The target is elongation factor 1-beta from Thermoprotei.

Target sequence: MGSEVAVVIKVLPDEPGVDLDRMAEDIKKALPPEYKLMRYEKEPIAFGLEALKLLIFMPEDFEGGTSQLENIIKKVNRVSEVEILMVTRMTL

Starting antibody Fv, with each chain numbered sequentially and its residues prefixed H: or L: (target residues have no prefix): VH: QVQLVQSGAEVKKPGASVKVSCKASGYTFTDYPINWMRQAPGQGLEWMGWISPDSGDTTYADKFQGRVTFTLDTSISTAYMELSRLRSDDTAVYYCARENYDKSQALDYWGQGTLVTVSS VL: DVVMTQSPLSLPVTLGQPASISCRSSQSKLEGGPNPLLHWYLQKPGQSPQLLIYLLLFRDSGVPDRFSGSGSGTDFTLKISRVEAEDVGVYYCMQLADGRITFGQGTKLEIK

Co-folded model of the target and the binder:
């Protein structure tokens, strides 16, 4: 069967000043157990606005792929935009 | 505190073998593969291969296949690299490093290095 | 056989100025496939290498935010927004693919 892929995702909040630590926790709770939030960082975009960068591990063969992941994250409170930055295969 | 502590410097003659130890502490030894690298004086890093402390599986870089052997003693959380039939261009600092899956298989902790000098 | 090519090999920089280091992989497996695992290391004078950035983008613990990584496909870049004296050393990119590791040749950063 397949191995895991690492997915790097950029998430924009719906307005400046959103609590991104809380948003990351809410994203983690919304993910199915096969999707693991490994780490996040905050990235300045413009004055007063920051984005989340997420590192998520998911099964390579999982149905829906990164599109399902995007859809799950888009439904989380205060999320405005979701962009997949990178997908890479973990090697064993 | 994660640490990898390597054995001391060695001076060898051509044709001999050298065995470098790498003792791990501060983490669960069997959860993290060990990679071996070397660095000749004034040169860059060169990967030699890796070993899984969990499975004992090994991969050796093609250049070293047949001359290098990785072994373990899990009871003392120690990895070993043995390089045989040494020649002068094997003079280098040898490093062990821990591979971390959660950091996308990056080498997040390195030993202090072991200088091996091969001279006639 | 994968070759990782760094540019430049020698990088003299004035304190406080930006620096940029490029890394290119000879392996081109970009069409619909996943990106290679690429990491950056710094070897300060007289020290072991230390992890700087993993998976192109993520700074390891204790790495200052003046360091950033970017890239896609086979072309990758490490940037330092404002070089400080402690940034002196040799920078290596590393690719992991098919269970095998390849290092770039190294870029020696010096204060001029």
């Amino acid at each position: 069967m397949g191995s895991e892929v690492a997915v790097v995702i950029k998430v924009l909040p719906d307005e400046p000043g959103v609590d991104l630590d809380r948003m990351a926790e809410d994203i983690k709770k919304a993910l199915p157990p096969e999707y693991k939030l490994m780490r996040y960082e905050k990235e300045p975009i413009a004055f007063g606005l920051e984005a989340l960068k997420l590192l998520i591990f998911m099964p390579e063969d999982f149905e829906g792929g990164t599109s399902q992941l995007e859809n799950i994250i888009k439904k989380v409170n205060r999320v405005s935009e979701v962009e997949i930055l990178m997908v890479t295969r973990m090697t064993l | 505190q994660v640490q990898l502590v390597q054995s001391g410097a060695e001076v060898k003659k051509p044709g001999a073998s050298v065995k470098v130890s790498c003792k791990a502490s501060g983490y669960t030894f069997t959860d993290y593969p060990i990679n071996w690298m070397r660095q000749a004086p004034g040169q860059g890093l060169e990967w030699m291969g890796w070993i899984s402390p969990d499975s004992g599986d090994t991969t050796y870089a093609d250049k070293f296949q047949g001359r290098v052997t990785f072994t373990l003693d899990t009871s003392i959380s120690t990895a070993y690299m043995e390089l045989s039939r040494l020649r002068s261009d094997d003079t280098a600092v040898y490093y062990c490093a821990r591979e971390n899956y959660d950091k996308s298989q990056a080498l997040d902790y390195w030993g202090q290095g072991t200088l091996v000098t091969v001279s006639s | 056989d994968v070759v990782m090519t760094q540019s430049p090999l020698s990088l003299p920089v004035t304190l406080g100025q930006p620096a940029s280091i490029s890394c290119r992989s000879s392996q081109s497996k970009l069409e619909g496939g996943p990106n290679p695992l690429l990491h950056w290391y710094l070897q300060k004078p007289g020290q072991s290498p230390q992890l700087l950035i993993y998976l192109l983008l993520f700074r390891d613990s204790g790495v200052p935010d003046r360091f950033s990584g970017s890239g896609s496909g086979t072309d990758f870049t490490l940037k330092i927004s404002r070089v400080e004296a402690e940034d002196v050393g040799v920078y290596y990119c590393m690719q992991l693919a098919d269970g095998r590791i390849t290092f770039g040749q190294g870029t020696k950063l010096e204060i001029k």

Every structure and effect described here is a prediction, and none rests on a binding measurement.

The first variant, H:D102Y in CDR-H3, is predicted to bind worse than the starting design. H:Asp102 rests against the target's Met38, and the tyrosine does the same without finding another partner. The ring apparently adds bulk for no return, although the contacts alone don't explain the loss. The aspartate stays.

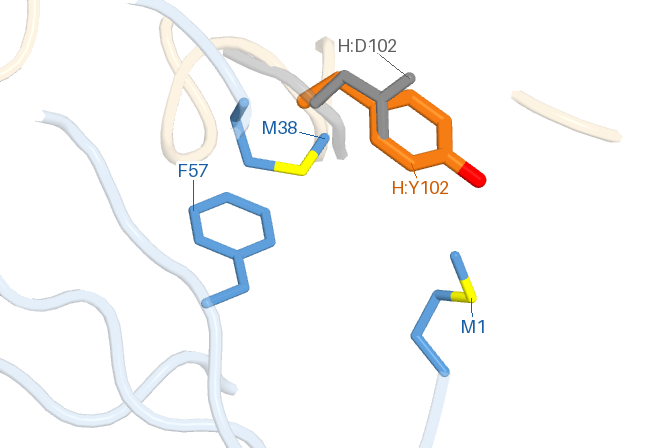
H:D102Y near Met1, Met38 and Phe57, with the old side chain in gray, the new one in orange and target residues in blue. Here and below, any dashes link polar atoms that lie close in one sampled model; the text goes by what most predictions agree on, which may be fewer bonds.

Next door, H:Y101R also gives a predicted loss. H:Tyr101 hydrogen-bonds to Glu4 while lying against Phe57, Met90 and Leu92. Arginine makes a salt bridge with Glu4 and keeps Leu92, but leaves Phe57 and Met90, and H:Ser104 comes off Met90 too. A charge pair seems a poor trade for a ring that covers this hydrophobic patch.

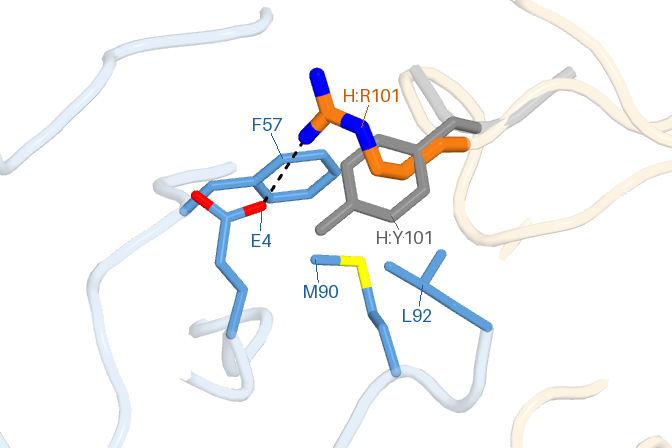
H:Y101R with target residues Glu4, Phe57, Met90 and Leu92.

With L:L55Y in CDR-L2, predicted binding is about the same. The leucine touches Met86 and Thr88. Tyrosine keeps these, reaches Ala6, Val8 and the target's Leu55, and hydrogen-bonds to Thr88 and the Ala6 backbone, while H:Ser104 loses Met90. The cost of burying a hydroxyl may offset the wider footprint. The mutation is not kept.

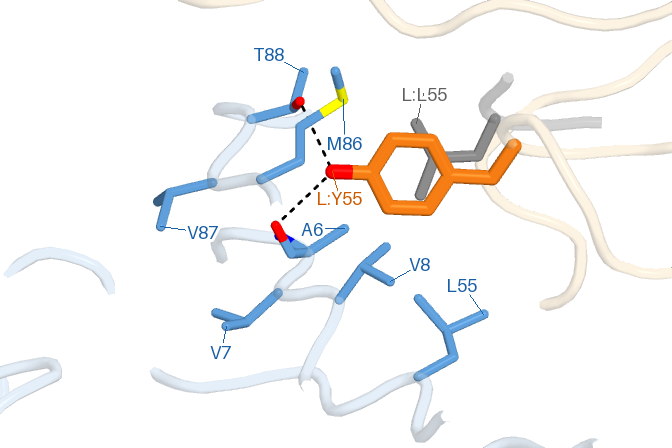
L:L55Y among target residues including Ala6, Val8, Leu55, Met86 and Thr88.

L:L37Y in CDR-L1 is predicted to bind far worse. L:Leu37 sits against Thr88, on one of the target's strands. With tyrosine there, the complex can't be placed reliably, so there are no new contacts to interpret. One plausible reading is that the ring needs more room than this spot offers.

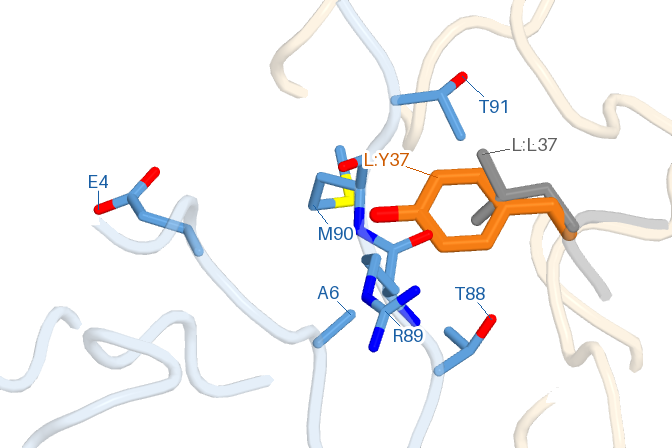
The L:L37Y variant laid onto the earlier design's pose, near target residues including Thr88, Arg89, Met90 and Thr91.

In CDR-H2, H:W50V makes no real difference to predicted binding. The tryptophan only grazes Leu92, and valine has no consistent contact with the target. This large side chain seems to contribute little directly, and the starting sequence remains the best design so far.

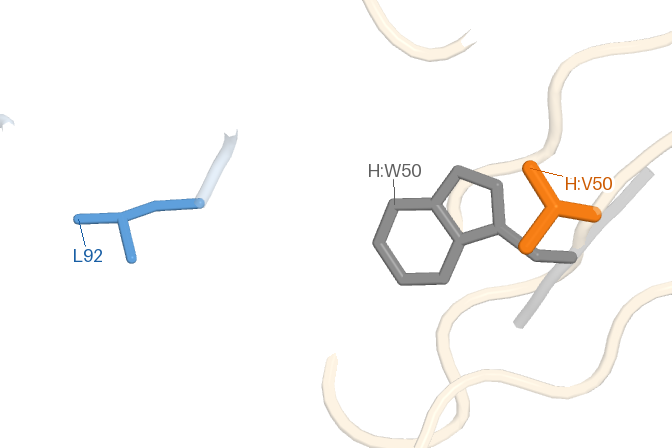
H:W50V beside the target's Leu92.

L:P34Y in CDR-L1 brings a large predicted gain. Proline touches only Arg89, whereas tyrosine lies against Val5, Glu60, Val87, Thr88 and Arg89 and hydrogen-bonds to Glu60. The ring probably suits this site because it covers strand surface while carrying its hydroxyl out to a loop carboxylate. Elsewhere, H:Gln105 loses its packing against Thr91 and L:Asn35 its backbone hydrogen bond to Thr88, but the variant becomes the best design so far.

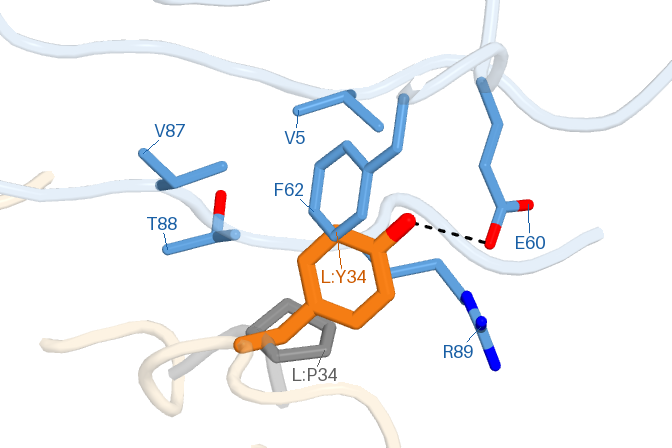
L:P34Y with target residues Val5, Glu60, Phe62, Val87, Thr88 and Arg89.

On that background, H:D102L is predicted to bind worse. Where aspartate sits against Met38, leucine only brushes Met38 and Phe57. A hydrophobic side chain looks like a natural match for those neighbours, yet both leucine and tyrosine fall short here. The short, polar aspartate may support the shape of CDR-H3 or suit a partly exposed position, and it is retained.

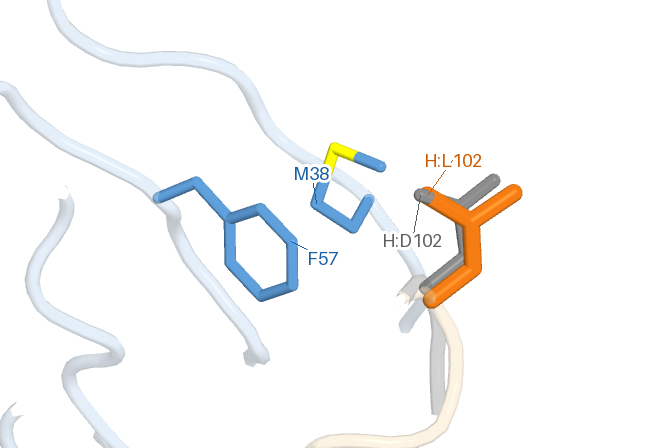
H:D102L next to the target's Met38 and Phe57.

H:S52N in CDR-H2 leaves predicted binding essentially where it was. Neither serine nor asparagine holds a contact with the target, which fits a position outside the working interface. H:Gln105 regains its packing against Thr91 with no evident benefit, and the serine stays.

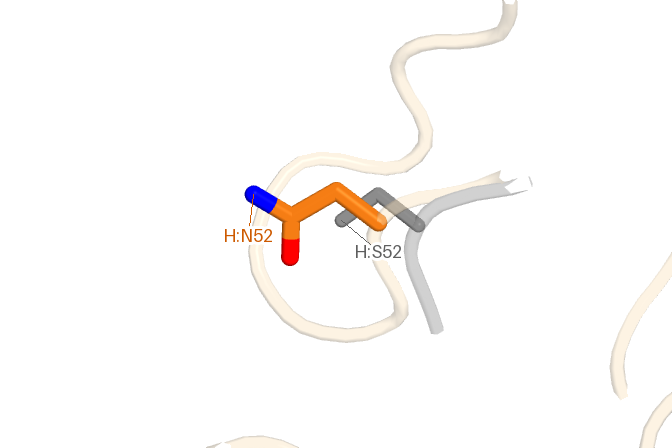
H:S52N, with no target residue close enough to be drawn.

The CDR-L2 variant L:L57V is predicted to bind better. Leucine touches Val8 and Lys53. Valine gives up Val8, stays against Lys53 and adds a hydrogen bond from its own backbone to that lysine. Since the new bond comes from the main chain, the shorter side chain probably helps by letting the loop settle against the target. The mutation joins L:P34Y in the best design so far.

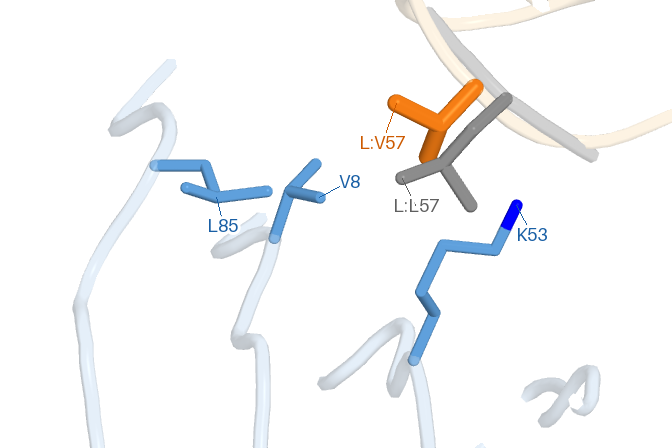
L:L57V with target residues Val8, Lys53 and Leu85.

Reversing a charge in the same loop with L:R59E produces a predicted loss. L:Arg59 lies against Glu41 and forms a salt bridge with it, though it also sits near the positive Lys53. Glutamate preserves the backbone hydrogen bonds to Arg39 and Glu41 but puts a negative charge beside Glu41. Turning that attraction into repulsion is the likely cause, and an added contact between H:Tyr101 and Leu92 does not make up for it.

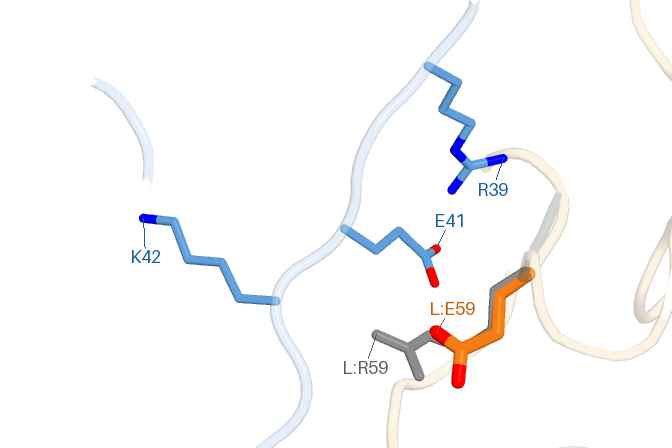
L:R59E near the target's Arg39, Glu41 and Lys42.

L:Y34P, which restores the starting proline, is predicted to bind worse. The tyrosine's hydrogen bond to Glu60 and all its packing disappear, and proline makes no lasting contact in their place. L:Asn35 recovers its backbone hydrogen bond to Thr88, which again appears to be worth less than the ring. L:Tyr34 is kept.

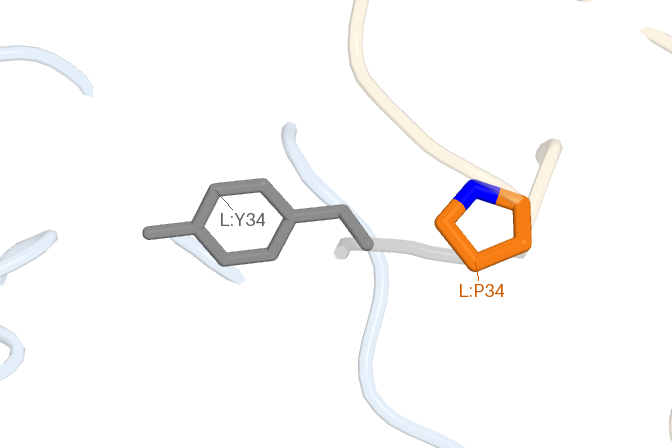
L:Y34P with the old binder laid onto the new pose and no target residue close enough to be drawn.

In CDR-L3, L:G99A is neutral for predicted binding. Glycine and alanine both just skim Thr91, so the added methyl group seems neither to clash nor to fill anything useful. The design keeps its glycine.

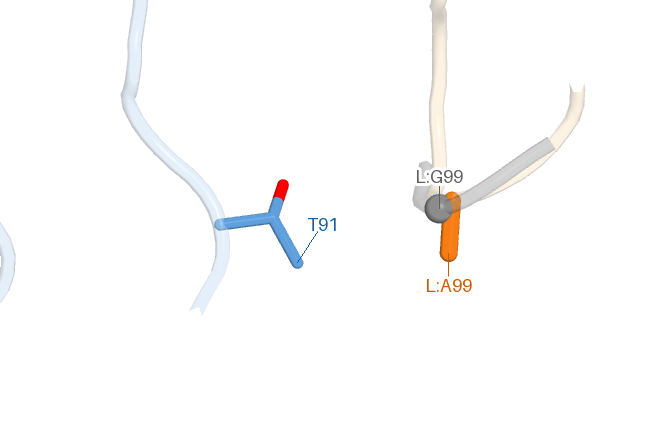
L:G99A beside the target's Thr91.

A large predicted loss follows from L:F58I in CDR-L2. The phenylalanine spreads across the target's strands, touching Val8, Arg39, Glu41, Lys53, Leu54 and Leu55. Isoleucine reaches only Arg39 and Leu55, and L:Tyr54 also stops packing against Arg39. Hydrophobicity alone appears insufficient here, since a flat ring can cover both nonpolar residues and the aliphatic stems of charged ones in a way the smaller, branched side chain does not.

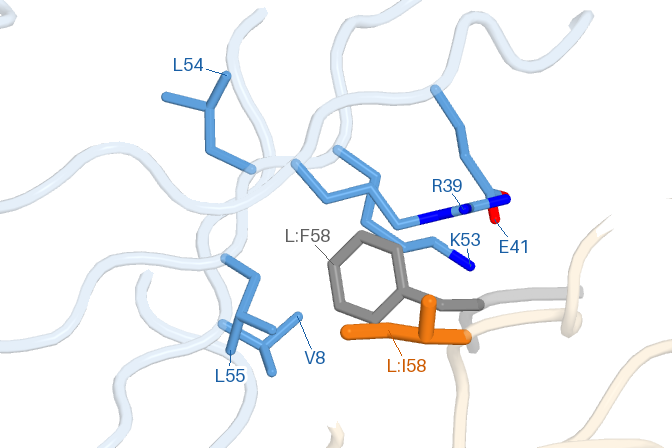
L:F58I with target residues Val8, Arg39, Glu41, Lys53, Leu54 and Leu55.

H:Q105I in CDR-H3 is predicted to bind about as well as the best design so far. Glutamine touches Met90 and Thr91 and hydrogen-bonds to the Thr91 backbone, while isoleucine keeps the packing without the bond. Elsewhere, Thr88 gains a backbone hydrogen bond from L:Asn35 and a contact with L:Leu55, and L:Tyr54 loses its packing against Arg39. Either these shifts cancel or the glutamine's bond matters little. The mutation is not carried forward.

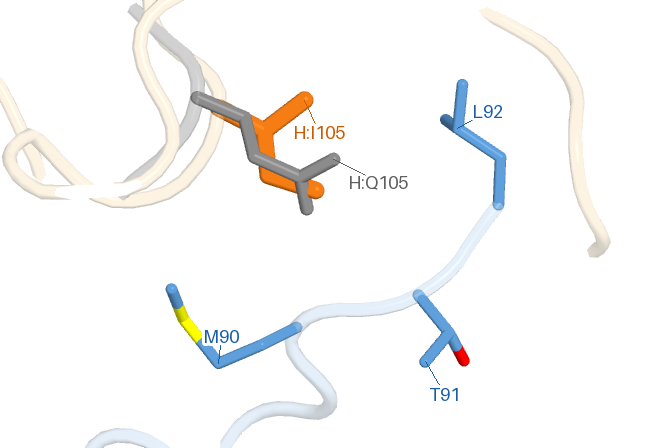
H:Q105I against the target's Met90, Thr91 and Leu92.

The framework mutation L:Y54R is predicted to bind much worse. L:Tyr54 both hydrogen-bonds to Arg39 and lies against it, and the substitution replaces this with two positive charges close together. The effects reach CDR-H3, where H:Tyr101 trades Phe57 for Leu92 and H:Asp102 leaves Met38. New contacts at L:Asn35 and L:Leu55 don't compensate. Repulsion from Arg39, added to the loss of the tyrosine's interactions, is the likely explanation.

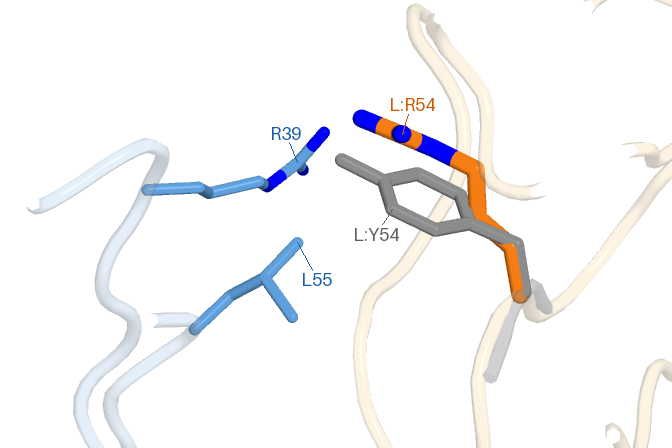
L:Y54R with target residues Arg39 and Leu55.

H:Q105K yields no appreciable predicted change. Lysine gives up the glutamine's contacts with Thr91, stays against Met90 and hydrogen-bonds to the Met90 backbone instead. With an amide, a branched hydrocarbon and a cation all faring alike, this position looks tolerant. Glutamine remains.

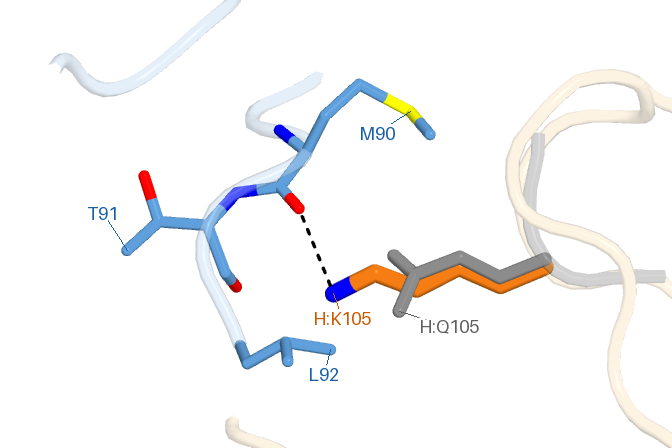
H:Q105K near the target's Met90, Thr91 and Leu92.

L:L37A in CDR-L1 gives a predicted gain. Alanine still touches Thr88, as leucine did, and its backbone now hydrogen-bonds to that residue. L:Asn35 also regains its backbone bond to Thr88 and L:Leu55 reaches the target's Leu55, although L:Tyr34 slips off Thr88. Alanine does better than leucine and tyrosine does far worse, which suggests a tight spot where a small side chain lets the main chain approach. This variant becomes the best design so far.

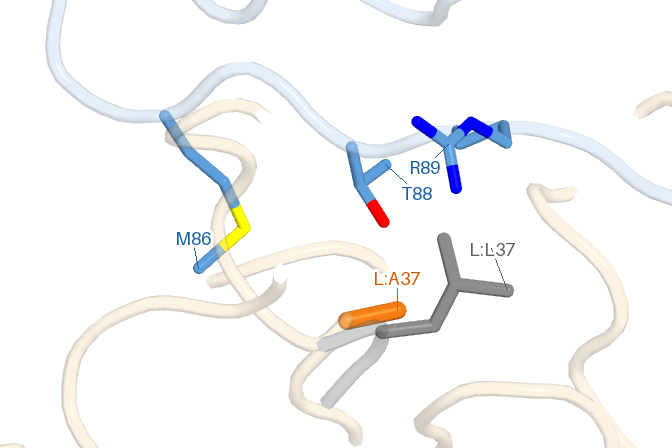
L:L37A with target residues Met86, Thr88 and Arg89.

Repeated on this background, H:S52N again leaves predicted binding about level. Serine has no regular contact with the target, and asparagine merely grazes Leu92, apparently too lightly to matter. It is not adopted.

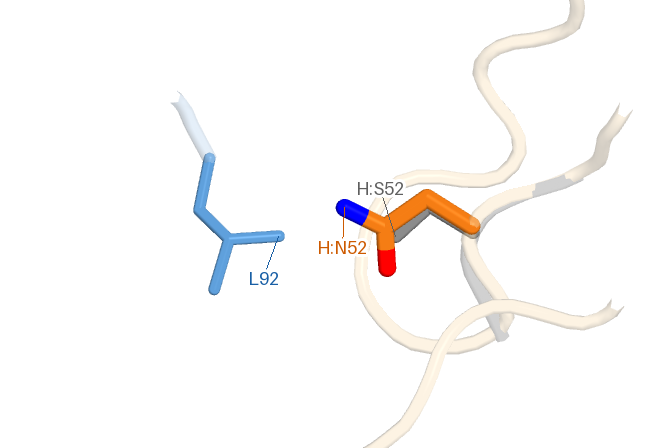
H:S52N beside the target's Leu92.

The best design overall carries L:P34Y, L:L37A and L:L57V with an unchanged heavy chain. It is predicted to bind far better than the start, and its interface is modelled with confidence.

Final sequence: VH: QVQLVQSGAEVKKPGASVKVSCKASGYTFTDYPINWMRQAPGQGLEWMGWISPDSGDTTYADKFQGRVTFTLDTSISTAYMELSRLRSDDTAVYYCARENYDKSQALDYWGQGTLVTVSS VL: DVVMTQSPLSLPVTLGQPASISCRSSQSKLEGGYNPALHWYLQKPGQSPQLLIYLLVFRDSGVPDRFSGSGSGTDFTLKISRVEAEDVGVYYCMQLADGRITFGQGTKLEIK

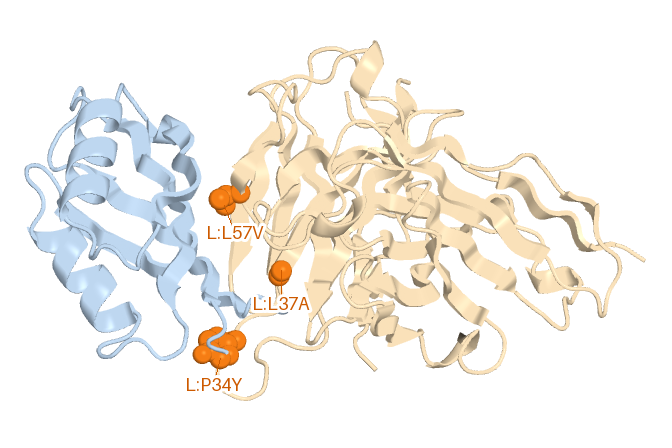
The whole final complex, with the target in pale blue, the binder in pale orange and the side chains that differ from the start as orange spheres.

Against this target, the predictions favor aromatic residues at a few specific positions. L:Phe58 covers the strand surface around Val8, Arg39 and Leu55. L:Tyr34, L:Tyr54 and H:Tyr101 each combine ring packing with a hydrogen bond, to Glu60, Arg39 and Glu4 respectively. Every replacement tried for these residues gives a predicted loss, the largest being isoleucine for L:Phe58 and arginine for L:Tyr54.

Near those rings, the predictions favor smaller side chains where the binder's backbone can bond to the target, as with L:Ala37 at Thr88 and L:Val57 at Lys53. They also favor a positive L:Arg59 opposite Glu41, and the short H:Asp102 over leucine or tyrosine beside Met38. The mutations tried at H:Trp50, H:Ser52, H:Gln105, L:Leu55 and L:Gly99 make little predicted difference, even when they add contacts. The changes to avoid, on these predictions, are a bulky residue in place of L:Ala37, a like charge facing Arg39 or Glu41, and the removal of any of the aromatic anchors.